# Antibody changes against 5-carboxymethyl-2-hydroxymuconate isomerase

The target is 5-carboxymethyl-2-hydroxymuconate isomerase from *Insolitispirillum peregrinum*.

Target sequence: MPQIRLECSREMADALDTASLFASLHTLVIEKANATLAACKSRVAVIDKVYVADGAADRDMAHLDIGLLTGRTPEVLTAVGSEALALLRQHVAPVAEAKGLRVETSVRLVDMPPALYFK

Starting Fv, numbered sequentially along each chain: VH: EVQLQQSGAELVRAGSSVKMSCKASGYDFTEERMNWVKQRPGQGLEWIGYIDPLDGKAKYNEKFKGKTTLTVDKSSSTAYMQLRSLTSEDSAVYFCARKEDSLEGIYLLYWGQGTTLTVSS VL: DISMTQGTSSLSARLGDRVTISCRASQDVGNFLNWYQQKPDGTVSLLIYYITRLNSGVPSRFSGSGSGTDYSLTISTLEQEDIATYFCQQTLNGVQTFGGGTKLEIK

In silico complex, binder last:
């Protein structure tokens, strides 16, 4: 059920340890949102062209969507979102420094109501 | 269809250990967590913990840490619960129950028949 | 940990009565609130999930309601087969907690 999608440039996708990031995110949603490991699915969506703020060549981005079942409390959602952002920043920071990039990070929680999600 | 078959009643001495089983059938054993629930005579249901058969990791109710060890055998689709240092407080019926994640909730849909444990002095 | 309190441990009612069983959570559990029925023979089964959803095969005289910290199970017209103990449960996080149970008897 948890559906996790990392959107980033080719350069970031090639450099990030995404297996480590996704394993940490799976642990997070299991602990905070009562997810089952077998239901956790993560992927990278590589974006061929990015334009961040003023479009400077050293600007890049990494954006994380985390889809969860409807009905959770604001406290749970805040814990998932804030801790997911911390995990994302921990993985991005050393790569960004090594490449001389200014990488903008963000997390969006996506509510997954039954009427709009099929398996 | 989905069935959870628990091992038979146990009569054991105080101070010893016991290991009971819950054999699952009718689904891929690694798809969902197996929960264990305690019920003392005349009392309510008490969640002990769960184990995820996919990675073998367990989570315990704090009250049962140190008392209980949950394990699985993927090849036989069987979950196990071991209770140690038995006292009369451990005399109870123990249920296994499979977690069910639907699009509209998380609940225990499939229950075993229960294993009765009697601890004698 | 989220504690679940059922303030009434035992309740007697007549056939045909409307019966309401209460459950209170120590904090908001969102929609992750379930009800279980345990028959006198010890058999436990899911009755209601997601506060209001009836499990397959559960008679329509059963309903669930509530939000925040206060939840209720209602039997609109009590029948003999409804003699059982009823437990609420929260599943919001990985620590799952049952209420203490309410034993329903027919007088």
């Amino acid at each position: 059920m948890p559906q996790i999608r990392l959107e980033c440039s080719r350069e970031m996708a090639d450099a990030l340890d995404t297996a480590s990031l996704f394993a940490s995110l799976h642990t997070l949603v299991i602990e905070k949102a009562n997810a089952t490991l077998a239901a956790c699915k993560s992927r990278v969506a590589v974006i061929d062209k990015v334009y961040v703020a003023d479009g400077a060549a050293d600007r890049d981005m990494a954006h994380l969507d985390i889809g969860l079942l409807t009905g959770r409390t604001p406290e749970v959602l805040t814990a998932v979102g804030s801790e997911a952002l911390a995990l994302l920043r921990q993985h991005v920071a050393p790569v960004a420094e090594a490449k001389g990039l200014r990488v903008e990070t963000s997390v969006r929680l996506v509510d997954m109501p039954p009427a709009l999600y099929f398996k | 269809e989905v069935q959870l078959q628990q091992s038979g009643a146990e009569l054991v001495r105080a101070g010893s250990s016991v290991k009971m089983s819950c054999k699952a059938s009718g689904y891929d054993f690694t798809e969902e967590r197996m929960n264990w629930v305690k019920q003392r005579p005349g009392q309510g249901l008490e969640w002990i913990g769960y184990i995820d058969p996919l990675d073998g990791k367990a989570k315990y109710n704090e009250k049962f840490k140190g008392k209980t060890t949950l394990t699985v055998d993927k090849s036989s689709s069987t979950a196990y619960m071991q209770l140690r240092s038995l006292t009369s407080e451990d005399s109870a019926v123990y249920f296994c129950a499979r977690k069910e994640d639907s699009l509209e909730g998380i609940y225990l849909l499939y229950w075993g028949q229960g294993t009765t444990l009697t601890v004698s002095s | 940990d989220i504690s679940m309190t059922q303030g009434t441990s035992s309740l007697s009612a007549r056939l045909g009565d409307r019966v309401t069983i209460s459950c209170r959570a120590s904090q908001d559990v969102g929609n992750f609130l379930n009800w279980y029925q345990q028959k006198p023979d010890g058999t436990v089964s899911l009755l209601i999930y997601y506060i209001t959803r009836l499990n397959s095969g559960v008679p329509s005289r059963f309903s669930g309601s509530g939000s925040g910290t206060d939840y209720s199970l209602t039997i609109s017209t009590l029948e003999q087969e409804d003699i059982a103990t009823y437990f609420c449960q929260q599943t919001l996080n990985g620590v799952q907690t049952f209420g203490g149970g309410t034993k329903l008897e027919i007088k």

Every structure and binding outcome here is a computational prediction, not a measurement.

## Round 1: heavy-chain R33K/D52N

R33K/D52N comes out as a large predicted loss. Originally, heavy-chain R33 (CDR-H1) hydrogen-bonds to target N34 and the A35 backbone, while heavy-chain D52 (CDR-H2) grazes target T36 and L37. The variant has no reliable pose, so its contacts cannot explain the drop.

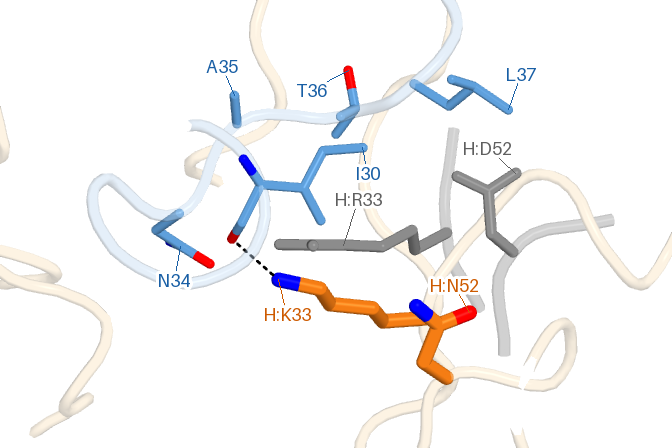
Heavy-chain R33K/D52N near target N34–L37, with old side chains gray, new ones orange and target residues blue. Throughout, dashed lines are the polar contacts of just the one model drawn; the description keeps to bonds found in a majority of the models.

## Round 2: heavy-chain R33K

Predicted binding after R33K alone is reduced. The lysine keeps both hydrogen bonds and adds contact with target T36, so the contacts offer no explanation. Arginine's broad guanidinium group may suit this loop better than a single amine.

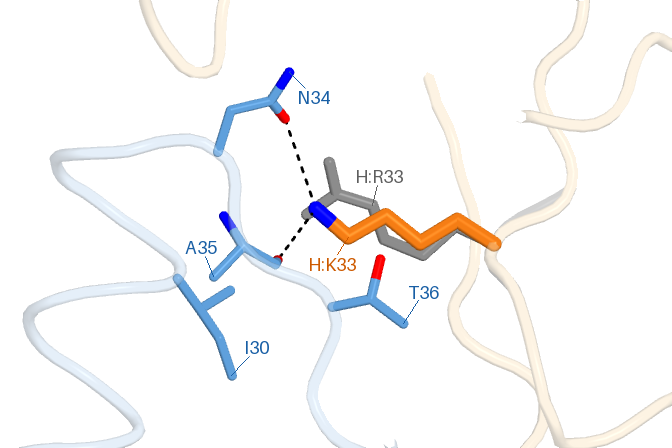
Heavy-chain R33K with target N34, A35 and T36.

## Round 3: light-chain G30H

For G30H, the prediction is much weaker binding than the parent sequence. The CDR-L1 glycine only skims target G71 and T73. Histidine rests against T73, but the pose moves, and heavy-chain K99 and D101 lose their hydrogen bonds to the target's N34–T36 loop. There may be too little room for a ring.

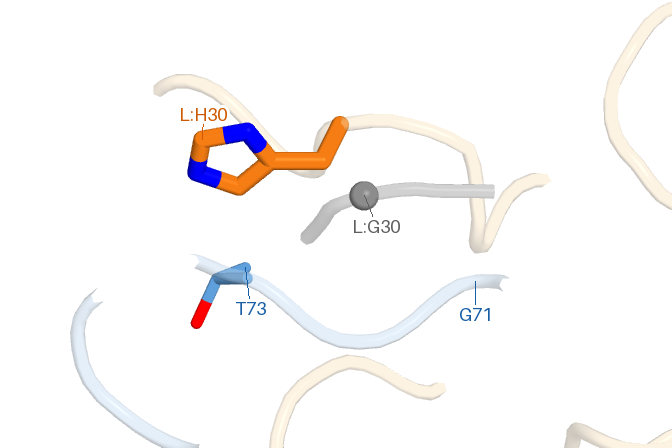
Light-chain G30H with target G71 and T73.

## Round 4: heavy-chain L103N

L103N is a predicted gain. The CDR-H3 leucine lies against target P114 and Y117. Asparagine keeps the Y117 contact and hydrogen-bonds to its backbone, suggesting that this loop rewards a polar partner.

Heavy-chain D101 also gains hydrogen bonds to target K119 and the T36 backbone, and light-chain F32 reaches target L69, though heavy-chain E104 leaves target P114. This variant becomes the parent sequence.

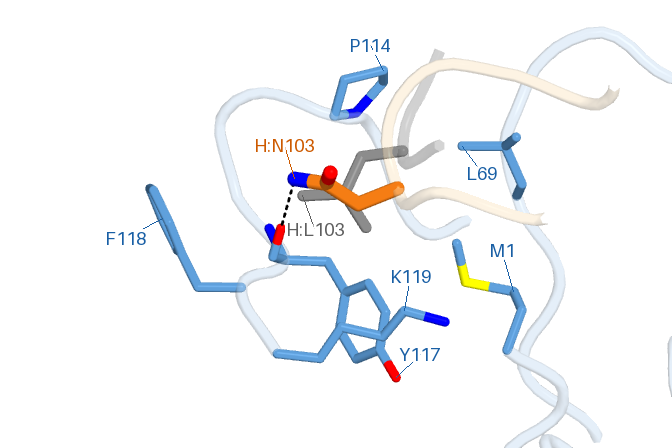
Heavy-chain L103N with target P114, Y117 and K119.

## Round 5: light-chain F32V/R53K

Predicted binding after F32V/R53K is sharply reduced. Light-chain F32 (CDR-L1) covers target L69, G71 and R72, whereas valine hardly reaches G71. In CDR-L2, lysine gives up R53's faint contact with target P114.

The pose moves, and despite some new contacts, heavy-chain K99 and D101 lose hydrogen bonds to target N34 and T36. The missing ring is the likelier cause, though this pair cannot establish that.

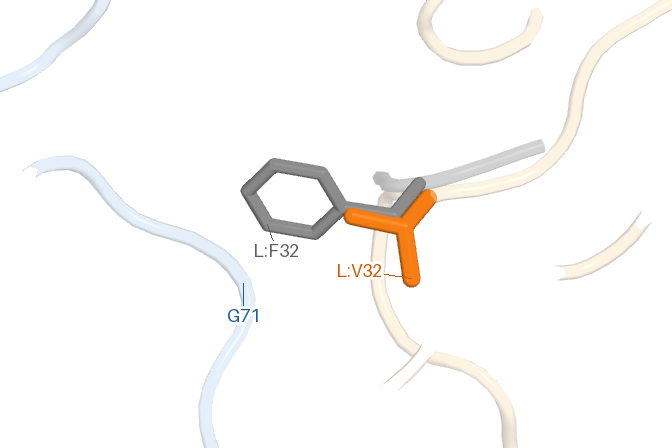
Light-chain F32V near target G71, with the old binder superimposed on the new pose.

## Round 6: light-chain Y50A

With Y50A, modelled binding roughly matches the parent sequence, which stays. The CDR-L2 tyrosine touches target L69 and P114 and hydrogen-bonds to the T70 backbone. Alanine does none of this, but heavy-chain E104 returns to P114 and may compensate. A well-connected residue can still be dispensable.

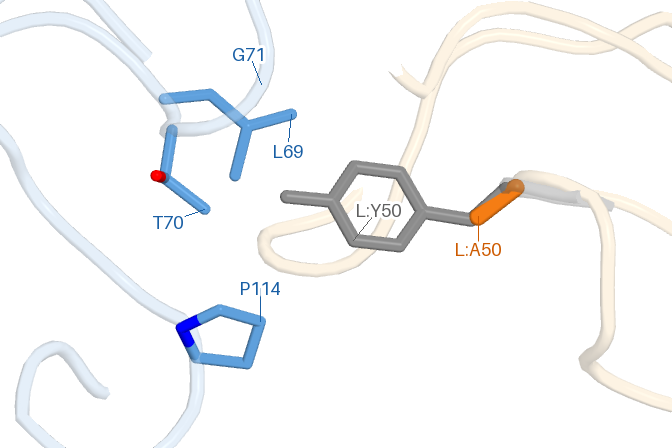
Light-chain Y50A with target L69, T70 and P114.

## Round 7: light-chain F32A

F32A gives a large predicted loss. Alanine keeps none of the ring's contacts with target L69, G71 and R72. The pose changes again, and heavy-chain K99 and D101 lose hydrogen bonds to target N34, T36 and K119. With the valine result, this suggests that the broad aromatic face helps seat the whole antibody.

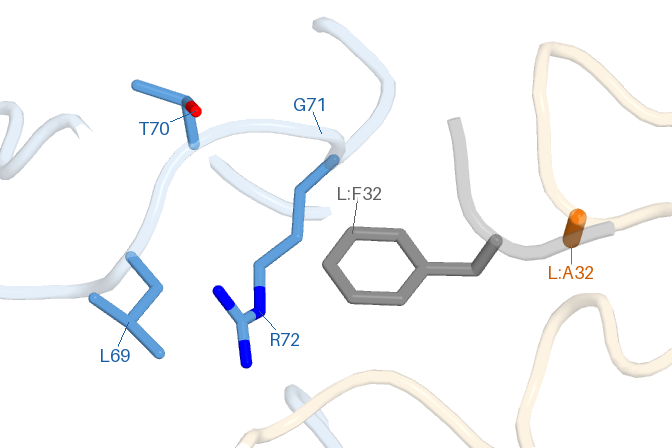
Light-chain F32A with target L69, G71 and R72.

## Round 8: heavy-chain D52E and light-chain D28N

Predicted binding after D52E/D28N is reduced. In this parent sequence, heavy-chain D52 hydrogen-bonds to the target's L37 backbone. The longer glutamate keeps that bond and leans against T36 and L37. Light-chain position 28 (CDR-L1) loses its charge but still touches target T73. The contacts explain little, and neither change is isolated.

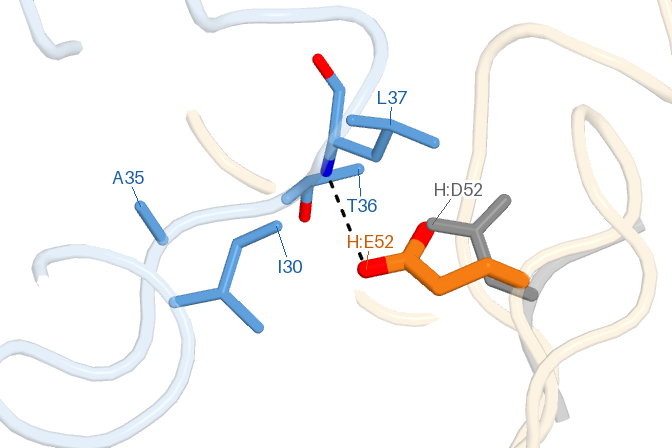
Heavy-chain D52E with target T36 and L37.

## Round 9: heavy-chain I106L and light-chain G30H

For I106L/G30H, the prediction is far weaker binding than the parent sequence. Heavy-chain I106 (CDR-H3) sits against target N34, which the differently branched leucine only brushes. The light-chain histidine, like the glycine before it, makes only marginal contact with target T73.

The pose moves, costing heavy-chain K99, D101 and N103 hydrogen bonds. G30H alone was already very damaging, so leucine's share is unknown.

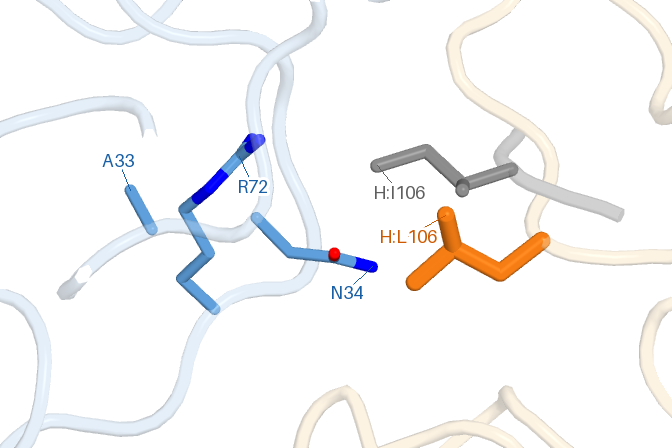
Heavy-chain I106L with target A33, N34 and R72.

## Round 10: heavy-chain G56D and light-chain G94A

G56D/G94A is a predicted gain. Heavy-chain position 56 (CDR-H2) has no consistent target contact before or after. Light-chain G94 (CDR-L3) grazes target E31 and N34, and alanine adds a light touch on I30.

Such faint contacts do not explain the result. Replacing glycines may stiffen the loops, but neither change can be credited separately. Both join the parent sequence.

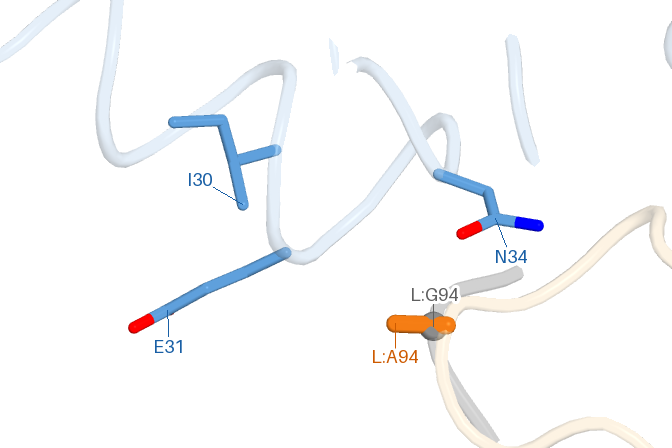
Light-chain G94A with target I30, E31 and N34.

## Round 11: heavy-chain R33K/K99L

Predicted binding after R33K/K99L is essentially unchanged, so the parent sequence stays. Heavy-chain K33 again keeps arginine's hydrogen bonds and touches target T36. In CDR-H3, leucine cannot reproduce K99's hydrogen bonds to target T36 and the N34 backbone, but heavy-chain D101 gains a hydrogen bond and closer contact with T36, perhaps compensating. The earlier cost of R33K evidently depends on context.

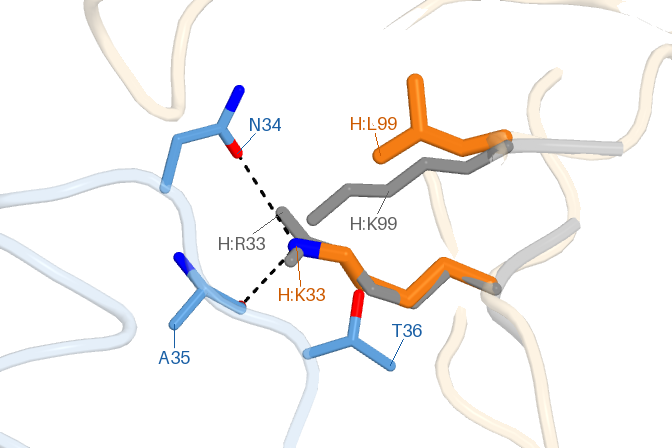
Heavy-chain R33K/K99L with target N34, A35 and T36.

## Round 12: heavy-chain K99L and light-chain N55Q

With K99L/N55Q, modelled binding stays level with the parent sequence, and neither change is kept. The heavy-chain leucine drops lysine's hydrogen bonds and just brushes target T36, where heavy-chain D101 again steps in. Light-chain position 55 (CDR-L2) has no lasting target contact either way. K99 therefore looks replaceable.

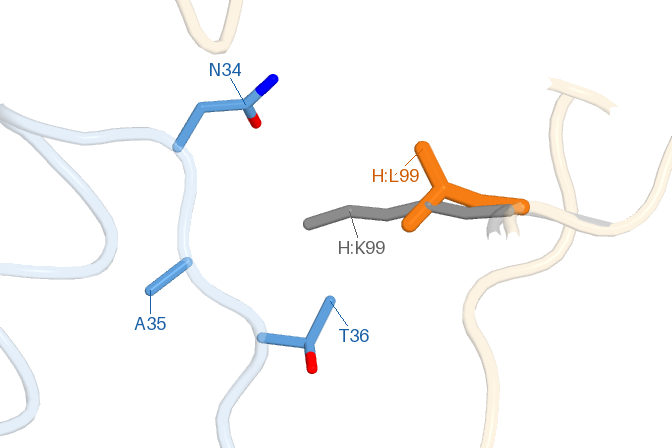
Heavy-chain K99L with target N34, A35 and T36.

## Round 13: heavy-chain D52W/N103I

D52W/N103I gives a large predicted loss. Where heavy-chain D52 skims target T36 and L37, tryptophan presses against I30 and L37. Neighboring heavy-chain L54 and D55 lose contact with target A38 and L37 respectively, possibly through crowding.

Heavy-chain I103 touches target M1, Y117 and K119 but cannot make asparagine's hydrogen bond to the Y117 backbone. Either change could be responsible.

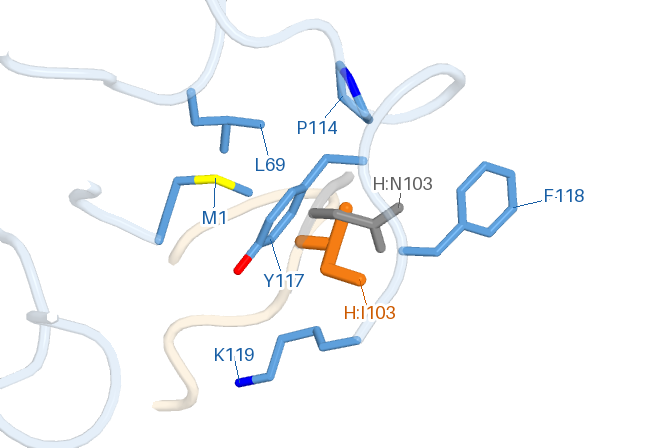
Heavy-chain N103I with target M1, Y117 and K119.

## Round 14: heavy-chain L109E and light-chain N93T

Predicted binding after L109E/N93T is about the same, and the parent sequence stays. Heavy-chain position 109 (CDR-H3) has no stable target contact with either residue. Light-chain position 93 (CDR-L3) hydrogen-bonds to target N34 through its own backbone, which threonine preserves. Elsewhere, heavy-chain D101 gains a hydrogen bond to target T36, and light-chain Y50 leaves target L69.

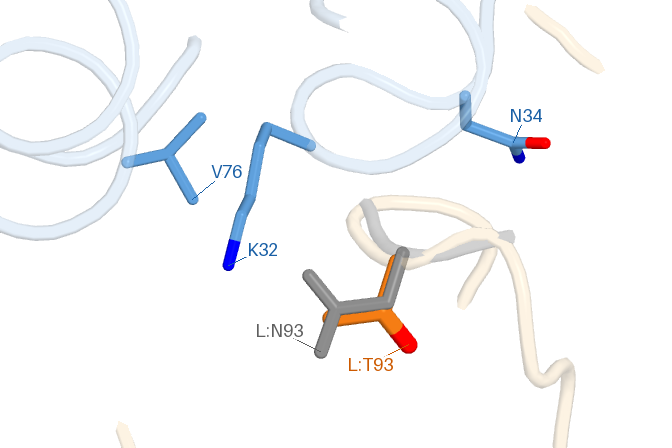
Light-chain N93T with target K32, N34 and V76.

## The final design and what the target wants

The best design carries heavy-chain G56D/L103N and light-chain G94A. It is predicted to bind better than the start, with a confidently modelled interface.

Final sequence: VH: EVQLQQSGAELVRAGSSVKMSCKASGYDFTEERMNWVKQRPGQGLEWIGYIDPLDDKAKYNEKFKGKTTLTVDKSSSTAYMQLRSLTSEDSAVYFCARKEDSNEGIYLLYWGQGTTLTVSS VL: DISMTQGTSSLSARLGDRVTISCRASQDVGNFLNWYQQKPDGTVSLLIYYITRLNSGVPSRFSGSGSGTDYSLTISTLEQEDIATYFCQQTLNAVQTFGGGTKLEIK

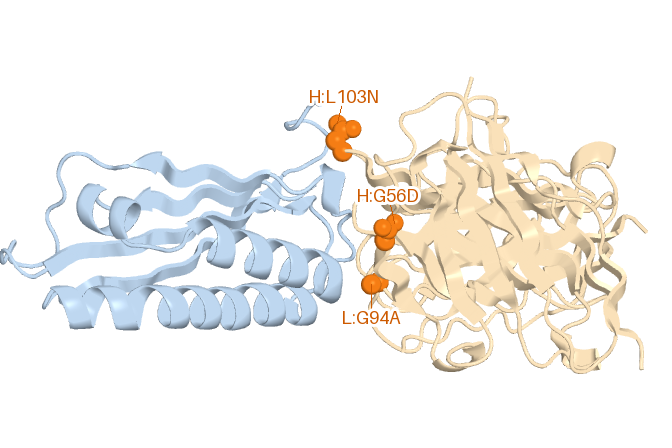
The final complex, with the target pale blue, the binder pale orange and changed side chains as orange spheres.

Around the target's N34–T36 loop, the predictions favor hydrogen-bonding partners: heavy-chain R33 and D101, and the backbone of light-chain T91 and N93. Heavy-chain I106 lies against target N34, while heavy-chain L54 and D55 cover the adjoining helix at L37.

At target L69–T73, they favor a large aromatic residue at light-chain 32 and glycine at light-chain 30. At target Y117, they favor a small polar side chain at heavy-chain 103 that can reach the backbone. Heavy-chain D56 and light-chain A94 are supported only as a pair, while heavy-chain K99 and light-chain Y50 appear negotiable.

The predictions argue against shrinking light-chain F32 or putting histidine at light-chain 30, since both upset the pose and cost distant hydrogen bonds. Heavy-chain D52 is safest left alone: every variant replacing it fares worse, although each also carries a second change.